The target is a Roadblock/LAMTOR2 domain-containing protein from the moss class Bryopsida, and the sequence used here may cover just one domain of it.

Target sequence: MGDVEKALRRILNQKDIIGLLLIDQDGNILRNTIPVEHAEKYTTEIPALIIMVRSAVREIECKEDLTMMRIRSRKHEMMIVVDEKFTLMVLQEYPGFWIEPPPLPPTPQRDSDDDYDNDDE

The binder is an antibody Fv, made of heavy-chain and light-chain variable domains. Residues are numbered sequentially along each chain, not by an antibody numbering scheme.

Starting design: VH: EVQLLESGGGLVQPGGSLRLSCAASGFEVINARMSWVRQAPGKGLEWVSAITALAGTTYYADSVKGRFTISRDNSKNTLYLQMNSLRAEDTAVYYCAKISHQSAYWGQGTLVTVSS VL: DIQMTQSPSSLSASVGDRVTITCRASQSIFILLNWYQQKPGKAPKLLIYAADTLQSGVPSRFSGSGSGTDFTLTISSLQPEDFATYYCQQLFNPKAWTFGQGTKVEIK

Here is the predicted structure of the unmutated complex.
Amino acid sequence: MGDVEKALRRILNQKDIIGLLLIDQDGNILRNTIPVEHAEKYTTEIPALIIMVRSAVREIECKEDLTMMRIRSRKHEMMIVVDEKFTLMVLQEYPGFWIEPPPLPPTPQRDSDDDYDNDDE
Amino acid sequence: EVQLLESGGGLVQPGGSLRLSCAASGFEVINARMSWVRQAPGKGLEWVSAITALAGTTYYADSVKGRFTISRDNSKNTLYLQMNSLRAEDTAVYYCAKISHQSAYWGQGTLVTVSS
Amino acid sequence: DIQMTQSPSSLSASVGDRVTITCRASQSIFILLNWYQQKPGKAPKLLIYAADTLQSGVPSRFSGSGSGTDFTLTISSLQPEDFATYYCQQLFNPKAWTFGQGTKVEIK
């Protein structure tokens, strides 16, 4: 417990770290430093994503297992470390180059008003 | 050790109201998604409602939307289901459940009977 | 909501038989599916999560398979204690984690 807390504080003290989320294998949130309105989306989406990615890793090579993944979006990088008992997500602002993606082609599609974390561009 | 203990079931007339409680231990309800699931006598499981961890966004099955309200009291570590405008088809055992993608914990259920 | 349809609704089998129960989702749920066992008068018990992963303490005669819309629970050698009703549940749509209608397994 003391060692875990020290490690989490050390992570949070690094530059460009927006926050972190620690979840146990039962889905309990053990630590959260992300504002609750944004954290809800991660706590809803990330556990399901981990299961799907782990399945894909094992289907590609049956003796492998997922240990970590990095997801880079326009503004952020998520580092997700998967352990048997815990999942740690560290959210980091992407330093350096951000390249604006090209506009989506004009296609009819259902309008989505779900809250995304892309308020700032 | 996760434990869930429902209470508040009983006999109520159609149109009446009832509030179910679920006392939780072994975890904090604010940090977990919590659900109500019901089972009418001799029938299958029916998802009723859920409340998300942290922000506490609520979801309801169409059959209860507008009549039931899920809530929690984080200081008492207790989940609630306020049931209004009860109908005969709401007669069921109501389970409090903590369900995640890798685990599920259930209470033993509390019986709600809606009868004239 | 995603509809989950189980088949058959009930079945009778002898001890030692191989039993197969299916669950079909109205849209793809990838592998986000749980299987539960419920004995009369008891709360459900989680058997399998992520379509094919056995919960700790569940006998190895239980197995799950499938992805997308079609899923199967198999009991390789039915035992007397396996008399129960079995349910699938999708966990793909976080707005409603719905169940199948159940399959009752009766021992001859």
């Amino acid at each position: 417990m003391g060692d875990v807390e020290k490690a989490l504080r050390r992570i949070l003290n690094q530059k460009d770290i927006i926050g972190l989320l620690l979840i146990d294998q039962d889905g309990n949130i053990l630590r959260n430093t992300i504002p609750v309105e944004h954290a809800e989306k991660y706590t809803t989406e990330i556990p399901a994503l981990i299961i799907m990615v782990r399945s894909a890793v094992r289907e590609i090579e049956c003796k492998e297992d997922l240990t970590m993944m990095r997801i880079r979006s326009r503004k952020h990088e998520m580092m997700i470390v998967v352990d048997e008992k815990f999942t740690l997500m560290v959210l980091q602002e992407y330093p350096g180059f951000w390249i604006e993606p090209p506009p989506l082609p004009p296609t009819p599609q259902r309008d989505s008003d779900d809250d995304y974390d892309n308020d700032d561009e | 050790e996760v434990q869930l203990l429902e209470s508040g079931g009983g006999l109520v007339q159609p149109g009446g109201s009832l509030r179910l409680s679920c006392a939780a231990s072994g975890f904090e309800v604010i940090n977990a998604r919590m659900s109500w699931v019901r089972q009418a006598p001799g029938k299958g499981l029916e998802w009723v409602s859920a409340i998300t961890a942290l922000a506490g966004t609520t979801y309801y099955a169409d059959s209860v939307k507008g009549r039931f309200t899920i809530s929690r009291d984080n200081s008492k570590n207790t989940l609630y289901l306020q049931m209004n405008s009860l109908r005969a088809e709401d007669t069921a055992v109501y389970y409090c459940a903590k369900i995640s993608h890798q685990s599920a914990y259930w209470g033993q259920g509390t019986l709600v009977t809606v009868s004239s | 909501d995603i509809q989950m349809t189980q088949s058959p609704s009930s079945l009778s089998a002898s001890v030692g038989d191989r039993v197969t129960i299916t669950c079909r989702a109205s849209q793809s749920i990838f592998i986000l599916l749980n299987w539960y066992q419920q004995k009369p008068g008891k709360a459900p018990k989680l058997l399998i999560y992520a379509a094919d992963t056995l919960q700790s303490g569940v006998p190895s005669r239980f197995s799950g398979s499938g992805s997308g819309t079609d899923f199967t629970l198999t009991i390789s050698s039915l035992q007397p204690e396996d008399f129960a009703t079995y349910y699938c549940q999708q966990l793909f749509n976080p707005k409603a984690w719905t169940f199948g209608q159940g399959t009752k397994v009766e021992i001859k």

The site on the target includes a loop running from Gln25 to Ile29, the strand residues Asp24 and Asn32, and a helical surface extending from Val36 and Glu40 through Pro47, Ala48, Ile51 and Met52 to Ser55 and Arg58. At the start, the heavy-chain CDRs cover the loop and Glu40, while the light-chain CDRs rest on the helical surface. All the structures and effects described here are predictions from a model, and none has been checked by experiment. Each trial makes one mutation in the working design, the best design so far, and is compared with it.

Trial 1. Heavy-chain Lys98, in CDR-H3, hydrogen-bonds to the target's Asp26 backbone and to its Asn28. What happens on changing lysine 98 to glutamine?

Prediction: The mutant is far inferior by the score, and the model cannot place it on the target with confidence. Glutamine can donate hydrogen bonds, but it is shorter and uncharged, so it probably cannot replace lysine beside this acidic loop. Lys98 stays.

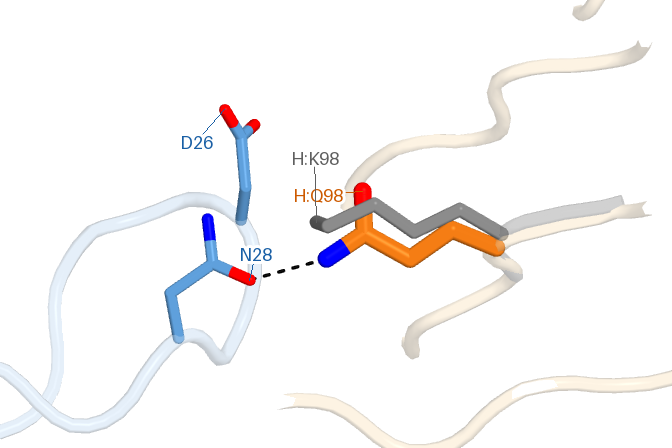
Heavy-chain lysine 98 to glutamine near target Asp26 and Asn28, with the old side chain in gray, the new one in orange and target residues in blue. These views use one predicted model apiece and draw its polar contacts as dashes; the text goes by what most predictions agree on, which may be fewer bonds.

Trial 2. Heavy-chain Ala53, in CDR-H2, only grazes the target's Ile29. What is the effect of mutating alanine 53 to methionine?

Prediction: This design comes out behind. Met53 packs against target Ile29 and Thr43, but hydrogen bonds are lost from heavy-chain Asn31 to the target's Ile29 backbone and from heavy-chain Ser103 to target Asp26. The larger side chain may nudge the antibody out of position, so alanine is retained.

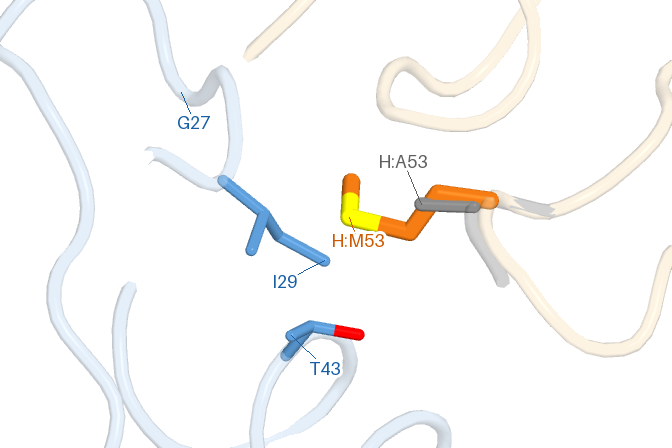
Heavy-chain alanine 53 to methionine, with target Gly27, Ile29 and Thr43.

Trial 3. Heavy-chain Ser103, in CDR-H3, lies against the target's Asp26 and hydrogen-bonds to it. How does the design respond to changing serine 103 to phenylalanine?

Prediction: Predicted binding is essentially unchanged. The ring rests on target Gln25 and Asp26, while the serine's hydrogen bond disappears, as does the one from heavy-chain Ser100 to the target's Asp26 backbone. Added packing seems roughly to offset the lost polar contacts. The mutation is not kept.

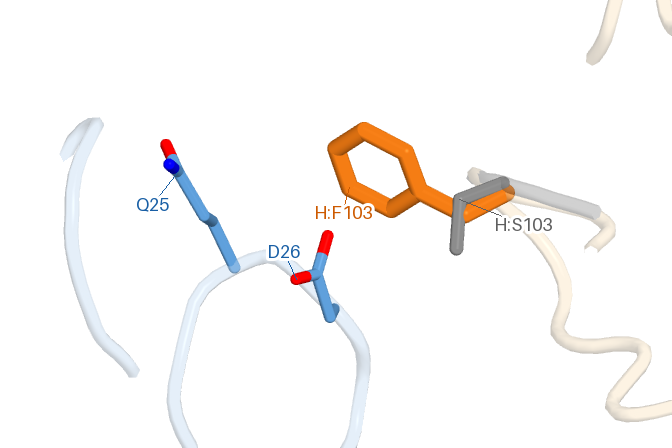
Heavy-chain serine 103 to phenylalanine, with target Gln25 and Asp26.

Trial 4. Heavy-chain Gln102, also in CDR-H3, makes only glancing contact with the target's Gln25, Ile51 and Arg54. What follows from changing glutamine 102 to threonine?

Prediction: The mutation is predicted to stabilize the complex. Thr102 forms a hydrogen bond with the backbone of target Gln25. A long, flexible side chain with no firm partner gives way to a short one that is probably easier to hold in place. Thr102 enters the working design.

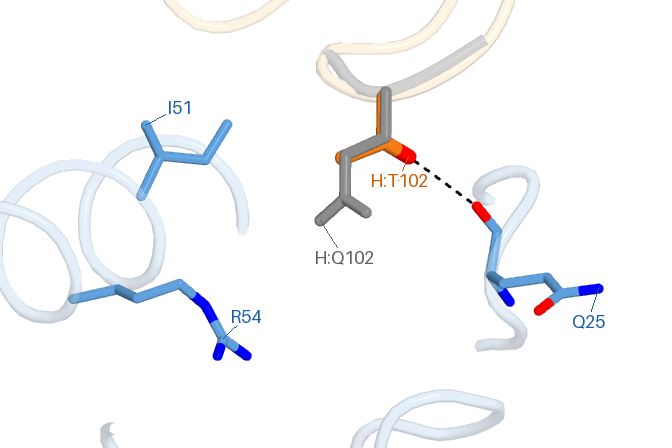
Heavy-chain glutamine 102 to threonine, with target Gln25, Ile51 and Arg54.

Trial 5. Heavy-chain Thr57, in CDR-H2, hydrogen-bonds to the target's Glu40. How does the design fare with threonine 57 to tyrosine?

Prediction: Predicted binding is reduced. Tyr57 packs against target Glu40 but makes no hydrogen bond to it. Both residues carry a hydroxyl, but tyrosine holds it much farther from the backbone, probably too far out to meet the carboxylate. Threonine remains.

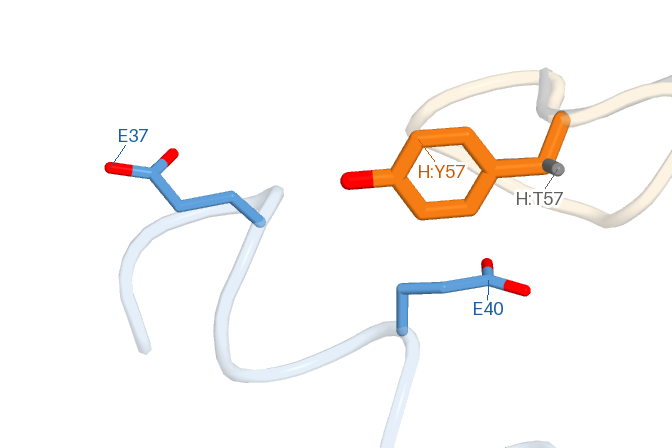
Heavy-chain threonine 57 to tyrosine, with target Glu37 and Glu40.

Trial 6. Heavy-chain Lys98 donates hydrogen bonds to the target's Asp26 backbone and Asn28. What does changing lysine 98 to serine do?

Prediction: The mutant falls far behind. Ser98 has no lasting contact with the target, and a new hydrogen bond from heavy-chain Ser103 to the target's Asp26 backbone does not make up for it. Like glutamine, serine lacks the reach and positive charge that seem to matter here. The lysine is kept.

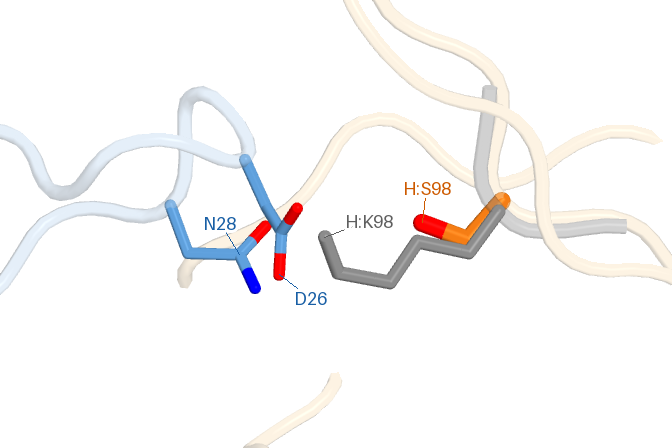
Heavy-chain lysine 98 to serine, with target Asp26 and Asn28.

Trial 7. Light-chain Ile31, in CDR-L1, packs against Ile51 on the target's helical surface. What is the result of mutating isoleucine 31 to phenylalanine?

Prediction: The mutation is predicted to destabilize the complex severely, and no reliable binding arrangement emerges. That leaves no contacts to interpret, though a rigid ring may simply be too bulky against the helix. The working design is left as it was.

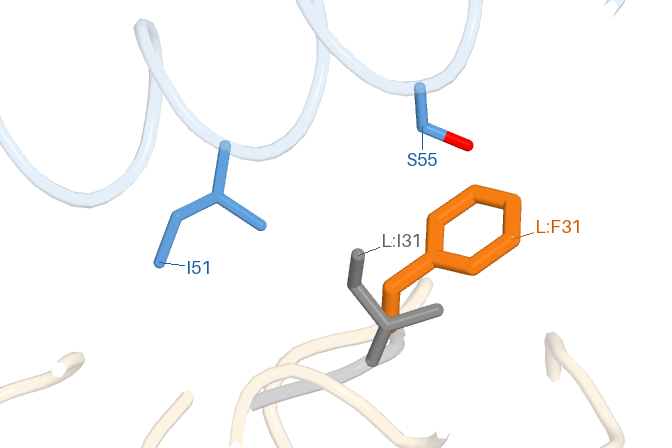
Light-chain isoleucine 31 to phenylalanine, with target Ile51 and Ser55.

Trial 8. Light-chain Thr53, in CDR-L2, has no consistent contact with the target. What happens with threonine 53 to asparagine?

Prediction: By the score, the mutant is inferior. Asn53 just brushes target Arg58, and the contacts do not explain the decline. The mutation is dropped.

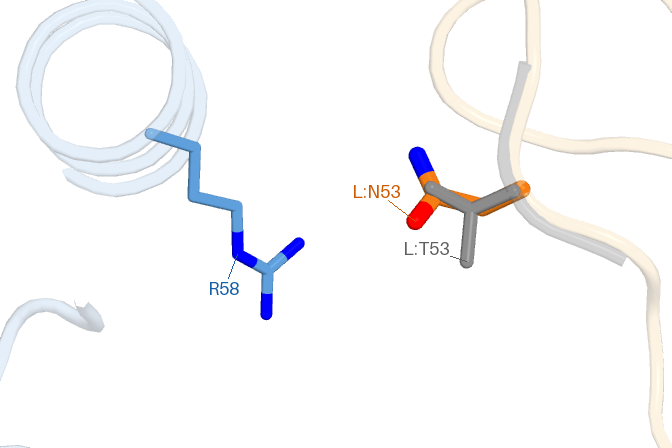
Light-chain threonine 53 to asparagine, with target Arg58.

Trial 9. Heavy-chain Ser100, in CDR-H3, hydrogen-bonds to the backbone of the target's Asp26. What comes of changing serine 100 to asparagine?

Prediction: Asparagine comes out behind. It preserves the hydrogen bond, but nearby heavy-chain Ser103 no longer packs against target Asp26. The amide appears to add nothing new while unsettling a neighbor, so it is not adopted.

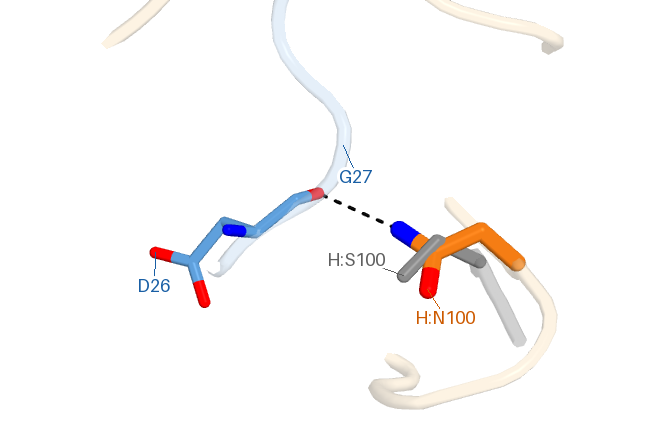
Heavy-chain serine 100 to asparagine, with target Asp26 and Gly27.

Trial 10. Light-chain Ile31 sits against the target's Ile51. How does the design respond to changing isoleucine 31 to valine?

Prediction: Predicted binding is improved. Val31 packs against target Ser55 instead, light-chain Leu32 gains contact with target Met52, and heavy-chain Ser103 gains a hydrogen bond to the target's Asp26 backbone. Taken with the phenylalanine result, this suggests that space is tight and a smaller side chain lets the antibody settle better on the helix. Val31 joins Thr102 in the working design.

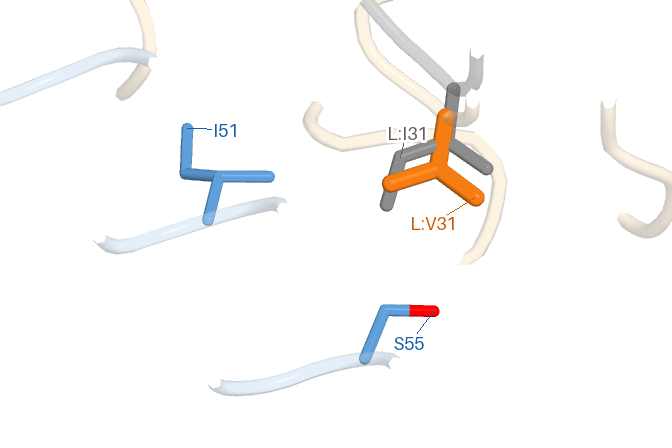
Light-chain isoleucine 31 to valine, with target Ile51 and Ser55.

Trial 11. In the working design, heavy-chain Ala53 lightly touches the target's Ile29 and Glu40. What is the effect of mutating alanine 53 to valine?

Prediction: The valine design is inferior by the score. Val53 packs against target Ile29, Glu40 and Thr43, heavy-chain Leu54 reaches target Ala39, and the backbone of heavy-chain Thr57 hydrogen-bonds to target Glu40. However, heavy-chain Ala55 loses its packing on that glutamate, and heavy-chain Ser103 loses its bond to the target's Asp26 backbone. As with methionine, extra bulk seems to gain local contacts at the expense of the wider fit. Alanine stays.

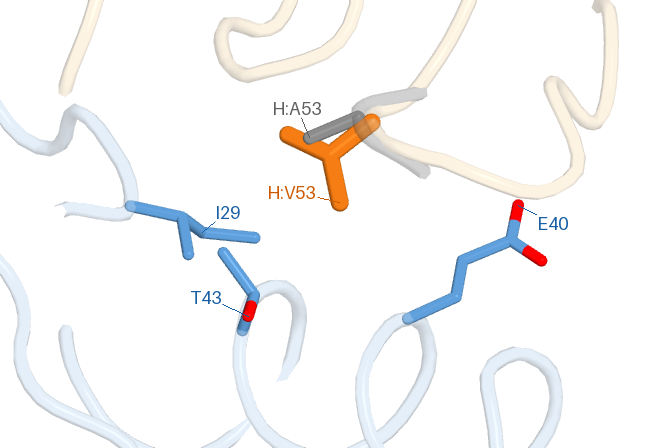
Heavy-chain alanine 53 to valine, with target Ile29, Glu40 and Thr43.

Trial 12. Light-chain Ala50, in CDR-L2, packs against the target's Ile51. What follows from changing alanine 50 to glycine?

Prediction: The two designs come out about level. Gly50 hardly reaches target Ile51, but light-chain Tyr49 and Val31 now pack against it, and Val31 also meets target Met52. The neighbors appear to compensate for the missing methyl group. The working design keeps alanine.

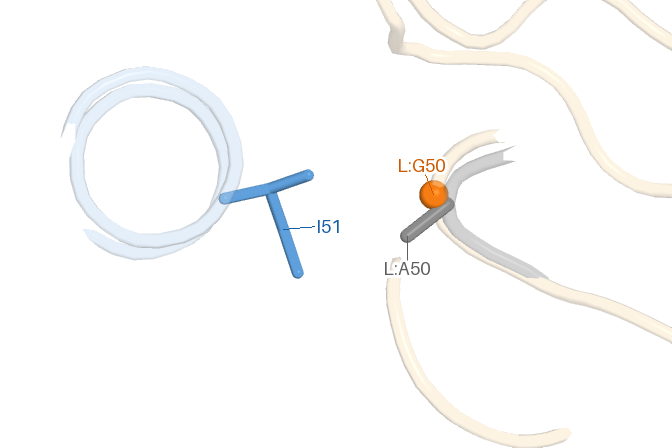
Light-chain alanine 50 to glycine, with target Ile51.

Trial 13. Heavy-chain His101, in CDR-H3, rests on the target's Ala48 and Ile51. How does the design fare with histidine 101 to isoleucine?

Prediction: The change is predicted to destabilize the complex. Ile101 packs against target Pro47 and Ile51 but loses Ala48, while heavy-chain Leu54 picks up target Asn32 and Val36. Although this patch is nonpolar, a flat ring may fit it better than a branched side chain does. Histidine is retained.

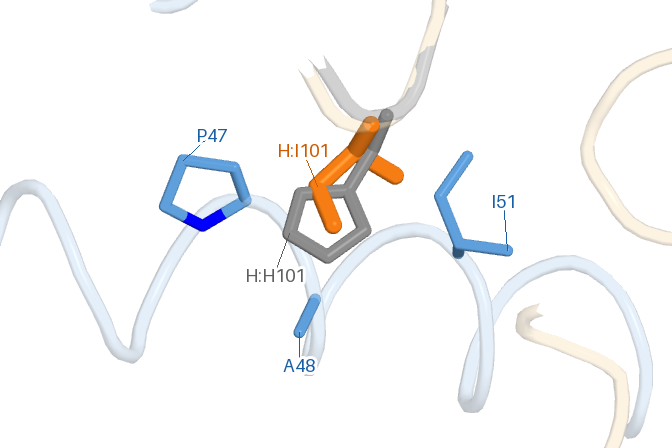
Heavy-chain histidine 101 to isoleucine, with target Pro47, Ala48 and Ile51.

Trial 14. Heavy-chain Lys98 still bonds to the target's Asp26 backbone and Asn28. What does lysine 98 to serine do now that light-chain Val31 is present?

Prediction: Predicted binding is again reduced, though less sharply than in trial 6. Ser98 still finds no stable partner on the target, presumably because it is too short. Lys98 remains.

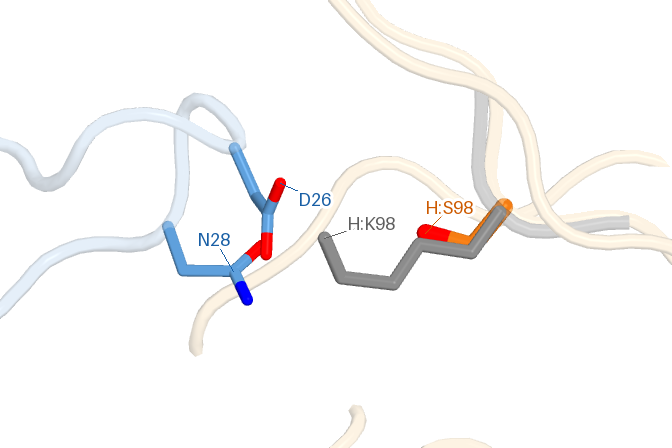
Heavy-chain lysine 98 to serine, with target Asp26 and Asn28.

Trial 15. Heavy-chain Ser100 contacts the target through its hydrogen bond to the Asp26 backbone. What happens on changing serine 100 to phenylalanine?

Prediction: The mutant comes out ahead. The hydrogen bond is gone, but the ring packs against target Gln25, Asp26, Gly27 and Pro47, spanning loop and helix. Heavy-chain His101 gains contact with target Pro47, and heavy-chain Leu54 with target Val36. Heavy-chain Ser103 shifts its hydrogen bond from the backbone of target Asp26 to the side chain, and light-chain Ala50 loses its packing on target Ile51. The ring probably covers a surface that neither serine nor asparagine could fill. Phe100 is carried forward.

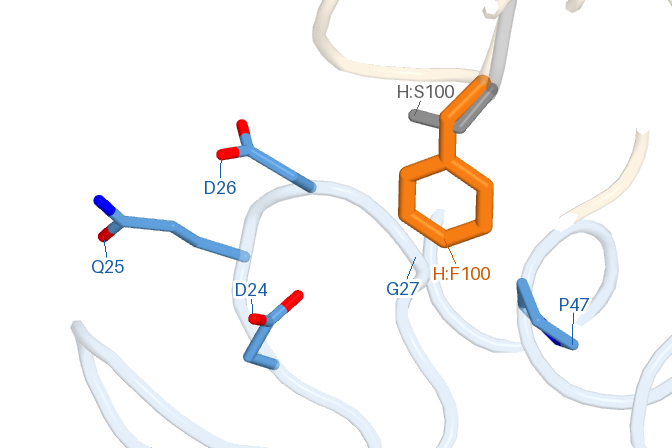
Heavy-chain serine 100 to phenylalanine, with target Asp24, Gln25, Asp26, Gly27 and Pro47.

The best design overall combines heavy-chain glutamine 102 to threonine, light-chain isoleucine 31 to valine and heavy-chain serine 100 to phenylalanine. It is far superior to the starting design by the score, and its interface is modelled with confidence.

Final design: VH: EVQLLESGGGLVQPGGSLRLSCAASGFEVINARMSWVRQAPGKGLEWVSAITALAGTTYYADSVKGRFTISRDNSKNTLYLQMNSLRAEDTAVYYCAKIFHTSAYWGQGTLVTVSS VL: DIQMTQSPSSLSASVGDRVTITCRASQSIFVLLNWYQQKPGKAPKLLIYAADTLQSGVPSRFSGSGSGTDFTLTISSLQPEDFATYYCQQLFNPKAWTFGQGTKVEIK

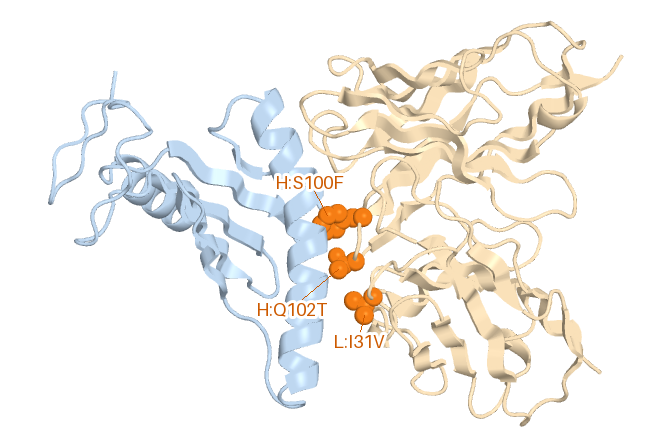
The whole final complex, with the target in pale blue, the binder in pale orange and the side chains that differ from the start as orange spheres.

At the target's Gln25 to Ile29 loop, the predictions favor well-placed hydrogen-bond donors together with an aromatic ring. Heavy-chain position 98 calls for the long, positively charged lysine, position 102 for a short polar residue such as threonine, and position 100 for a ring that reaches across to target Pro47. Heavy-chain Asn31, Ser103 and Tyr105 add further hydrogen bonds to this loop, although position 103 also tolerates phenylalanine. Target Glu40 is served by the short hydroxyl side chains of heavy-chain Thr52 and Thr57, with heavy-chain Leu54 covering target Ile29 and Val36 nearby.

On the helical surface from target Ala48 to Ser55, the predictions favor close, mostly nonpolar packing: the ring of heavy-chain His101, light-chain Phe30 and Leu32, and a compact valine at light-chain position 31. They disfavor shorter, neutral replacements for heavy-chain Lys98 and added bulk at heavy-chain positions 53 and 57 or light-chain position 31. Isoleucine at heavy-chain position 101 and asparagine at heavy-chain position 100 or light-chain position 53 are also disfavored. A larger side chain is expected to help only where the target offers room for it.